Student: The target is peptidase M19 from Pseudomonadota.

Target sequence: MAAEGADFLEGDAGRLEDAWRRHALRHLQLTHYRVNELGDIQTAPPVHGGLTDFGAEVIRLCNRLGIVVDVAHGTQALVKRAAAVTTRPLVLSHTALSQRPSRYGRAISAEHARLIADTDGVIGVWPLAATYPSLAAMAGGIRAMVDVVGVRHVGVGTDMLGLLGPSALDSYRKLPQLARALLDAGFTQEEAGLILGGNYARVWAATMTS

Starting antibody Fv, numbered sequentially along each chain: VH: QVQLQESGPGLVKPSETLSLTCTVSGFSVGDYILHWVRQAPGKGLEWLGVIVDLEYREYNTPFTSRLTISVDTSKNQFSLKLSSVTAADTAVYYCARADEFLDTHWGQGTLVTVSS VL: EIVLTQSPDFQSVTPKEKVTITCRASQSVGENLHWYQQKPDQSPKLLIKHADELASGIPSRFSGSGSGTDFTLTINSLEAEDAATYYCQQEKSSPDTFGQGTKLEIK

Predicted starting complex, target first:
């Protein structure tokens, strides 16, 4: 089970443990469309200056319970503190690399990307036509991210909440075409396998061994 | 084919609410940054506001008390309401979308005249 | 609010000539300065994004330069269809703002 935004906690970390127990919550995106008790988002004016003390508490609980922490939508300041707090790899489930981020955008800079990679985490490059009008363009975006953080730290974000992983692989209708686009972009079959699912599987395994 | 089309009344009386709808095709309103811009006759472009991620709205300072931007994902539309209009609000109104890399697409524009 | 001031307001130009339009920001916008073209009775069309990057489908006779507060749009070897009003726009800081426009006429 995954959740987009931890607003449901209403500032109470005990609700996280209830969701983990009752609903098998295993993936938590800390913020979504609104600034919440955990921290700021890229698409709104900052209120907290990044991750809050409550947000840090939630990350530590996620690390203890074996919940994947997802920092998608969070500001670079949020991610910087999250990277300092976490004892498990971070995920940024869906984004794109931009050298020139818009103040309205959810794309991330190279510095922002490296914060996730330094936790041994994974960044999902999204398949949005708004960003990548073809699969070849998307493979180029993946290449650009790999050039910044290395192939170990890059995955495919989906518009169905989270990274493309082994459980989502069979339902992704464009997978053969994306795999071809990655090979055409110069990735080996092994590298393409990591990007299409292996990197997320590694993060999942590392999180669950706690 | 990406298209945006503004629609609504071309004539609005002073003190009433100007209401426009942008109908889009070739993309989903939820995937883009959505703007409203206007241009008074013979004048320059004036940014009105934006909606981002279906939720965050930001309006130009003179309009913060009068302007509402909304989105209807089921109809693939986004809308503008400007209350308490005066003759100074007479303009061509454009809807526009932008992507993460600022490539933009604009509607044809629609003239709204505020007159009694 | 960041004010963008363009120069000149109006210019009559001959085909094949080089045309330069400037935009000055009241405070730094970094590279978050974009250029639009608006032909009579048409909607605006993006020409240059991030000061120096051609938008998709824009002819190479258009170019942009600058950073911070001083920006330039250049049209090399002007063509008749380039008769239009040109606007700079910033999105660095709220609110987004446009310059007042520069009208080019061919003659």
């Amino acid at each position: 089970m995954a959740a987009e935004g931890a607003d449901f906690l209403e500032g109470d970390a005990g609700r996280l443990e209830d969701a983990w127990r009752r609903h098998a919550l295993r993936h938590l995106q800390l913020t979504h469309y609104r600034v919440n008790e955990l921290g700021d988002i890229q698409t709104a004016p900052p209120v907290h200056g990044g991750l809050t003390d409550f947000g840090a508490e939630v990350i530590r609980l996620c690390n203890r319970l074996g919940i994947v922490v997802d920092v998608a939508h969070g500001t670079q300041a949020l991610v910087k503190r999250a990277a300092a707090v976490t004892t498990r790899p971070l995920v940024l489930s869906h984004t794109a690399l931009s050298q020139r981020p818009s103040r309205y955008g959810r794309a991330i800079s190279a510095e922002h990307a490296r914060l996730i990679a330094d936790t041994d985490g994974v960044i999902g490059v999204w398949p949005l036509a708004a960003t990548y009008p073809s699969l070849a363009a998307m493979a180029g975006g993946i290449r650009a991210m790999v050039d910044v953080v290395g192939v170990r730290h890059v995955g495919v974000g989906t518009d169905m909440l989270g990274l493309l992983g082994p459980s989502a692989l069979d339902s992704y209708r464009k997978l053969p075409q994306l795999a071809r686009a990655l090979l055409d972009a110069g990735f080996t079959q092994e590298e393409a396998g990591l990007i299409l699912g292996g990197n997320y599987a590694r993060v999942w395994a590392a999180t669950m061994t706690s | 084919q990406v298209q945006l089309q503004e629609s609504g009344p071309g004539l609005v009386k002073p003190s009433e609410t100007l209401s426009l709808t942008c109908t889009v095709s070739g993309f989903s309103v939820g995937d883009y940054i959505l703007h409203w811009v206007r241009q008074a006759p013979g004048k320059g472009l004036e940014w009105l506001g934006v909606i981002v991620d279906l939720e965050y709205r930001e309006y130009n300072t003179p309009f913060t008390s009068r302007l509402t931007i909304s989105v209807d994902t089921s109809k693939n539309q986004f809308s503008l309401k400007l209350s308490s209009v005066t003759a100074a609000d007479t303009a061509v109104y454009y809807c526009a979308r932008a992507d993460e890399f600022l490539d933009t697409h604009w509607g044809q524009g629609t003239l709204v005249t505020v007159s009694s | 609010e960041i004010v963008l001031t363009q120069s000149p307001d109006f210019q009559s130009v001959t085909p094949k000539e080089k045309v330069t339009i400037t935009c000055r920001a009241s405070q730094s916008v970094g590279e978050n300065l974009h250029w639009y073209q608006q032909k009579p009775d048409q909607s605006p069309k993006l020409l240059i994004k991030h000061a120096d990057e051609l938008a998709s489908g824009i002819p190479s006779r258009f170019s942009g330069s600058g950073s911070g507060t001083d920006f330039t749009l250049t049209i090399n070897s002007l063509e008749a269809e380039d008769a239009a009003t040109y606007y700079c726009q910033q999105e660095k800081s709220s609110p987004d703002t446009f310059g007042q426009g520069t009208k080019l006429e061919i003659k």

Tutor: All structures and binding outcomes here are computed predictions, not measurements.

Student: The first trial is heavy-chain E100→R. This CDR-H3 glutamate rests against target G105 and W126 and hydrogen-bonds to the backbone of R106 and A107. Would the change hurt the antibody's grip?

Tutor: Yes, it is predicted to weaken binding. Arginine still touches target W126, but loses the backbone bonds and brings a positive charge near R106. Light-chain E53 also loses its salt bridge to target R100. Lost bonds and repulsion probably both contribute, and the start remains the working design.

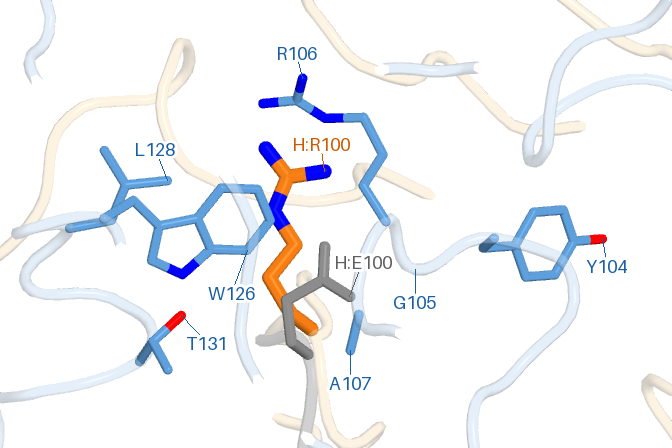
Heavy-chain E100→R, with the old side chain gray, the new one orange, and target residues including R106, A107 and W126 blue. Only one of the repeated predictions is pictured each time, with dashes for its possible hydrogen bonds; a bond that most other predictions lack is treated as absent in the text.

Student: Is binding lower or higher after heavy-chain E100→S, which replaces the same backbone-bonding glutamate?

Tutor: Lower, in the model, so glutamate stays. Serine touches target A107 but makes no backbone bonds, probably because it is too short. Since serine is neutral, repulsion cannot be the whole story here.

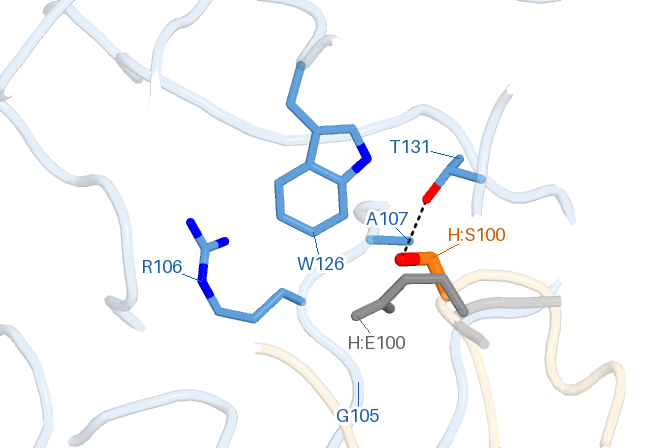
Heavy-chain E100→S beside target G105, R106, A107 and W126.

Student: Light-chain E31, in CDR-L1, forms a salt bridge with target R100. What is the expected outcome of E31→R?

Tutor: Binding is likely impaired relative to the working design, so the change is dropped. The new arginine lies against target R100, plausibly turning attraction into repulsion. Heavy-chain V50 and light-chain D96 also lose contact with target Y104.

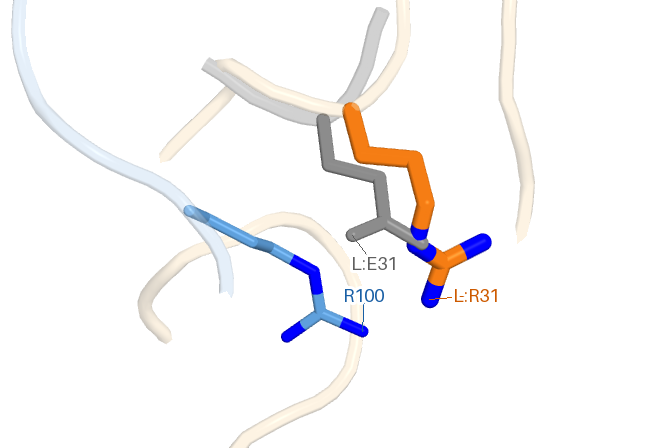
Light-chain E31→R beside target R100.

Student: Heavy-chain D53, in CDR-H2, touches target Y33 and forms a salt bridge with R106. Should D53→S be considered a gain-of-binding variant?

Tutor: No, the predicted effect is neutral, and aspartate stays. Serine keeps the contact with target Y33 and gives up the salt bridge, which suggests that this charge pair adds little overall.

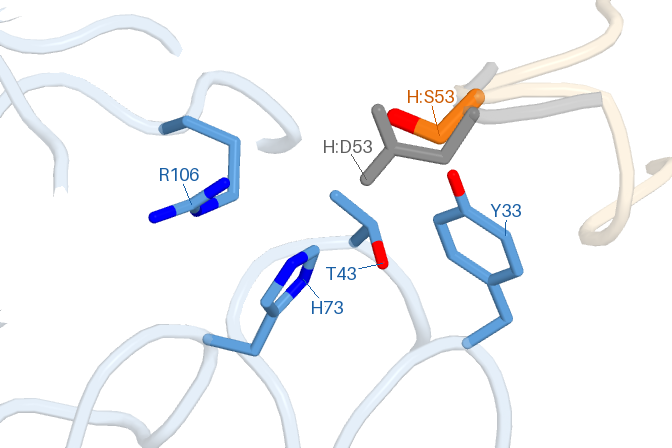
Heavy-chain D53→S with target Y33, T43 and R106.

Student: Heavy-chain D99, in CDR-H3, only grazes target A130. Would D99→N hurt the grip?

Tutor: No, it is predicted to improve it, and N99 enters the working design. Asparagine hydrogen-bonds to the backbone of target A130. Unlike a charged aspartate, its amide can donate to a carbonyl, which may explain the gain even though light-chain H50 loses a bond to the backbone of target R100.

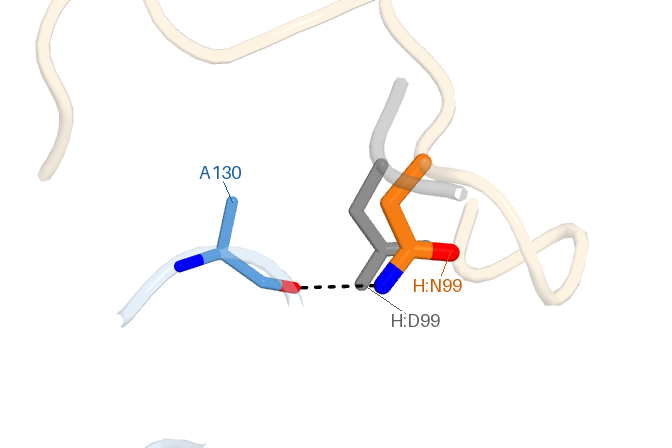
Heavy-chain D99→N beside target A130.

Student: Heavy-chain Y56, in CDR-H2, lies across target T43, A44 and P45. Is binding lower or higher after Y56→N?

Tutor: Higher, by prediction, so this change is carried forward too. Asparagine still touches target T43 and adds a hydrogen bond to the backbone of Y33, while heavy-chain D53 gains one to target T43. These well-placed polar contacts seem to be worth more than the ring's broader coverage.

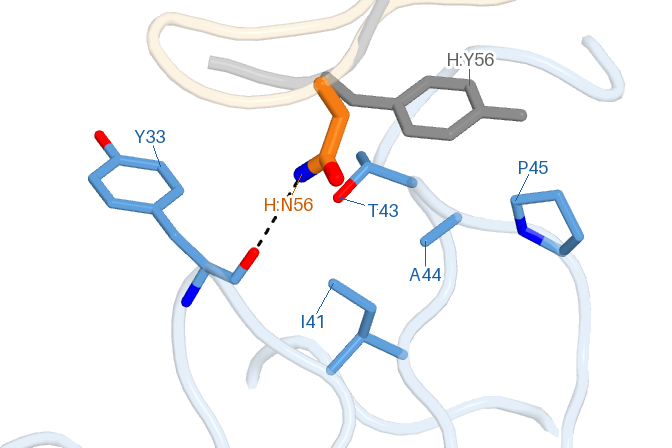
Heavy-chain Y56→N with target Y33, T43, A44 and P45.

Student: Heavy-chain S28, in CDR-H1, has no consistent contact with the target. What should we expect from S28→I?

Tutor: Binding is likely comparable to the working design, which keeps serine. Isoleucine finds no lasting contact either, so its extra hydrophobic surface apparently goes unused.

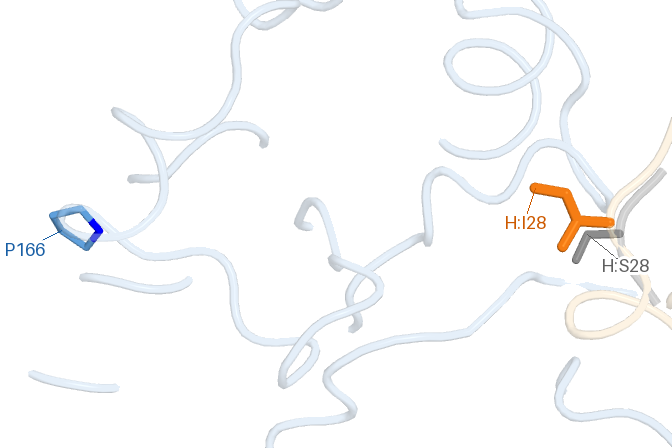
Heavy-chain S28→I with target P166.

Student: In the working design, heavy-chain E100 touches target G105, A107 and W126 and still bonds to the backbone of R106 and A107. Does E100→K count as a gain of binding?

Tutor: No, the predicted loss is large, and the change is rejected. The model cannot place this variant reliably on the target, so there are no new contacts to interpret. Plausibly, lysine cannot accept the backbone hydrogen bonds and is repelled by target R106.

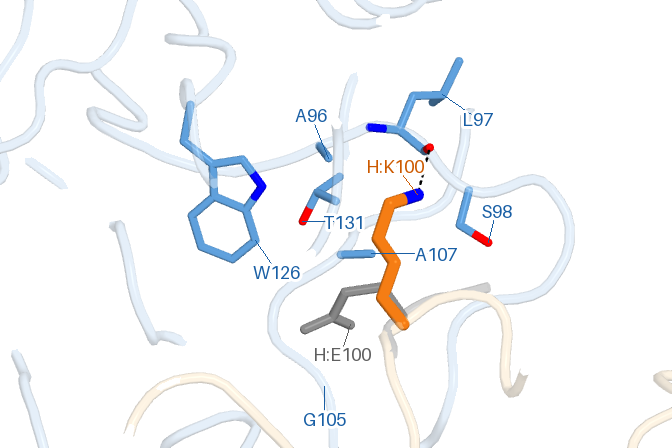
Heavy-chain E100→K with target G105, A107 and W126.

Student: Would heavy-chain E100→Y, replacing that glutamate against the same target loop, hurt the grip?

Tutor: Yes, modelled binding weakens, so E100 remains. Tyrosine lies against target G105, R106 and W126, and heavy-chain L102 now touches target S102, but the backbone bonds are gone. Packing apparently cannot replace a carboxylate that accepts hydrogen bonds from this loop.

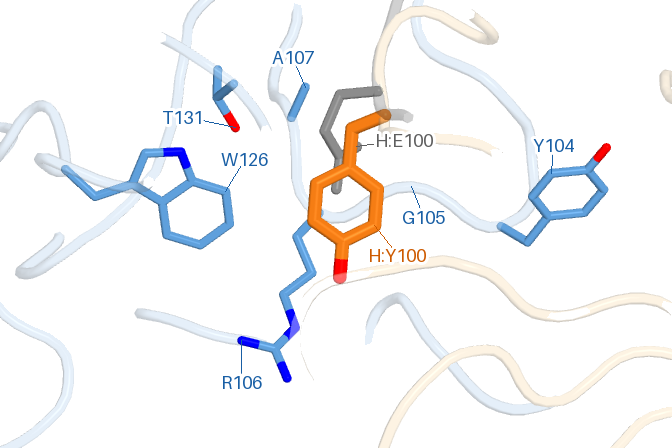
Heavy-chain E100→Y with target G105, R106 and W126.

Student: Heavy-chain V52, in CDR-H2, sits against target T43 and Y104. Is binding lower or higher after V52→P?

Tutor: Predicted binding is higher, and P52 joins the working design. Proline touches the same residues. Heavy-chain E58 gains contact with target Y104, while light-chain E91 loses its backbone hydrogen bond to target R103 and light-chain D96 loses its salt bridge there. These contacts do not clearly explain the gain. Proline may stiffen the loop in a useful shape.

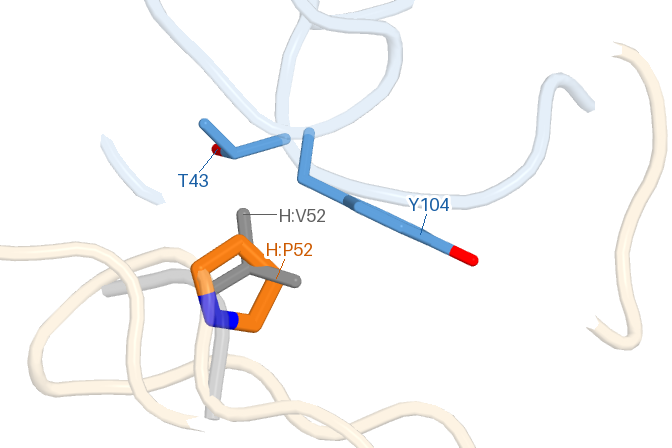
Heavy-chain V52→P with target T43 and Y104.

Student: Heavy-chain D31, in CDR-H1, just brushes target A130, L164, G165 and P166. What is the expected outcome of D31→T?

Tutor: Likely comparable to the working design, so it is not kept. Threonine settles against target L128 and G165, while light-chain H50 loses a bond to the backbone of target R100, a contact that comes and goes between models. Closer contact here brings no evident benefit.

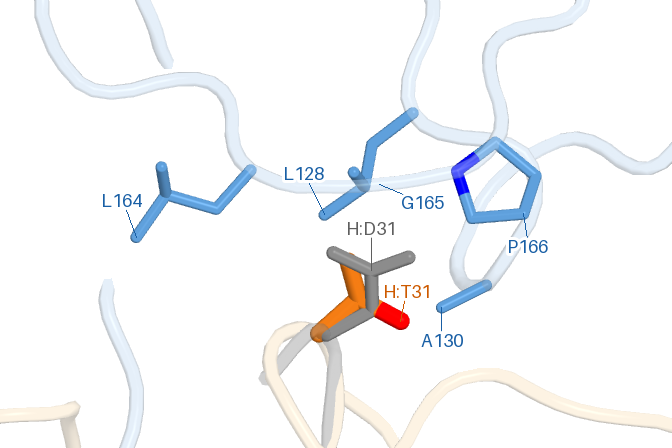
Heavy-chain D31→T with target L128, A130, L164, G165 and P166.

Student: Heavy-chain V50, in CDR-H2, presses against target Y104. Should V50→A be considered a gain-of-binding variant?

Tutor: No, predicted binding falls sharply, and valine stays. Alanine still touches target Y104, but heavy-chain P52, D53 and N56 all lose their packing against target T43. The light-chain bonds to target R103 return without rescuing the design. Valine's branched bulk probably both supports target Y104 and helps seat the rest of CDR-H2.

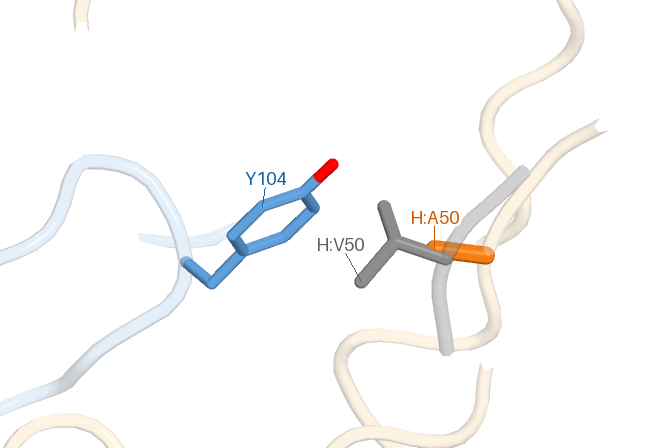
Heavy-chain V50→A beside target Y104.

Student: Light-chain S93, in CDR-L3, makes only glancing contact with target R103. Would S93→A hurt the grip?

Tutor: No, binding is expected to hold steady, and the working design is unchanged. Alanine's contact is just as slight, suggesting that the hydroxyl contributes little.

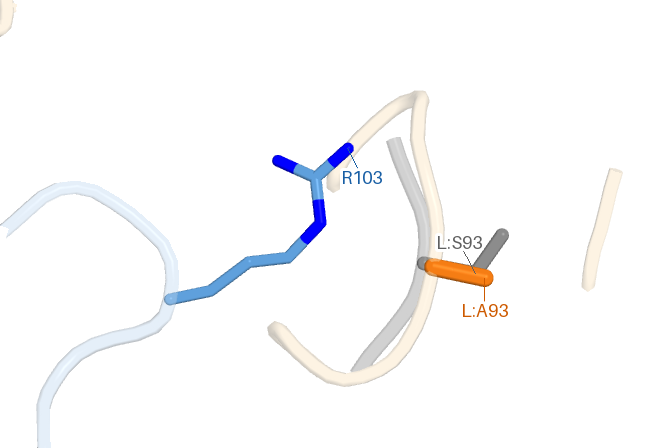
Light-chain S93→A beside target R103.

Student: Heavy-chain E55, in CDR-H2, leans on target Y33 and forms a salt bridge with R34. Is binding lower or higher after E55→Q?

Tutor: Neither. The prediction is essentially the same, so glutamate stays. Glutamine keeps the contact with target Y33 without the salt bridge. The pair's attraction may be largely offset by the cost of shedding water.

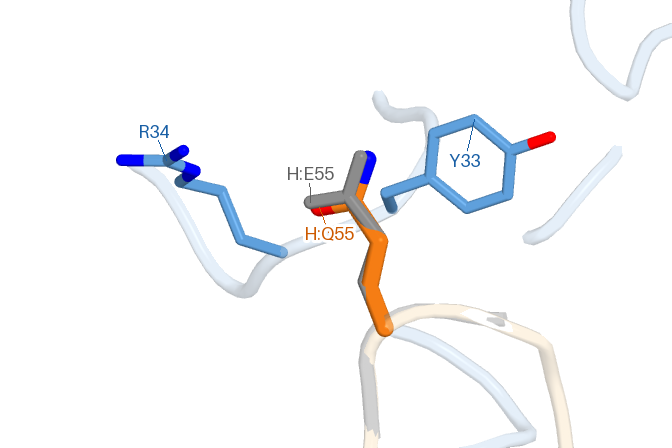
Heavy-chain E55→Q with target Y33 and R34.

Student: Which design comes out best overall?

Tutor: The one carrying heavy-chain V52→P/Y56→N/D99→N. Its predicted binding is far better than the start's, and its interface is modelled with confidence.

Its sequence: VH: QVQLQESGPGLVKPSETLSLTCTVSGFSVGDYILHWVRQAPGKGLEWLGVIPDLENREYNTPFTSRLTISVDTSKNQFSLKLSSVTAADTAVYYCARANEFLDTHWGQGTLVTVSS VL: EIVLTQSPDFQSVTPKEKVTITCRASQSVGENLHWYQQKPDQSPKLLIKHADELASGIPSRFSGSGSGTDFTLTINSLEAEDAATYYCQQEKSSPDTFGQGTKLEIK

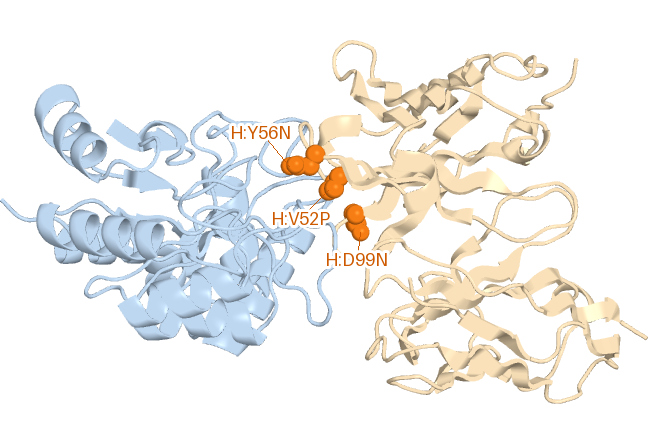
The whole final complex, with the target pale blue, the antibody pale orange, and the side chains of heavy-chain V52→P/Y56→N/D99→N as orange spheres.

Student: So what does this target want from a binder?

Tutor: The predictions favor side chains that hydrogen-bond to the backbone of its loops. Heavy-chain E100 does this at target R106 and A107, and arginine, serine, tyrosine and especially lysine all fare worse. Asparagine suits heavy-chain positions 99 and 56, reaching the backbone of target A130 and Y33 respectively.

They also favor snug nonpolar packing around target Y104 and T43, with valine at heavy-chain 50 and proline at 52. Heavy-chain I33 and H35 and light-chain D96 also surround target Y104, though no trial tests them.

Charge matters selectively. An acid is preferred to arginine at light-chain 31, which faces target R100 along with light-chain D52 and E53, whereas the salt bridges from heavy-chain 53 and 55 appear dispensable. The peripheral changes at heavy-chain 28 and 31 and light-chain 93 make little difference. Above all, the predictions argue against placing positive charge near target R100 or R106, giving up the backbone bonds of heavy-chain E100, or shrinking heavy-chain V50.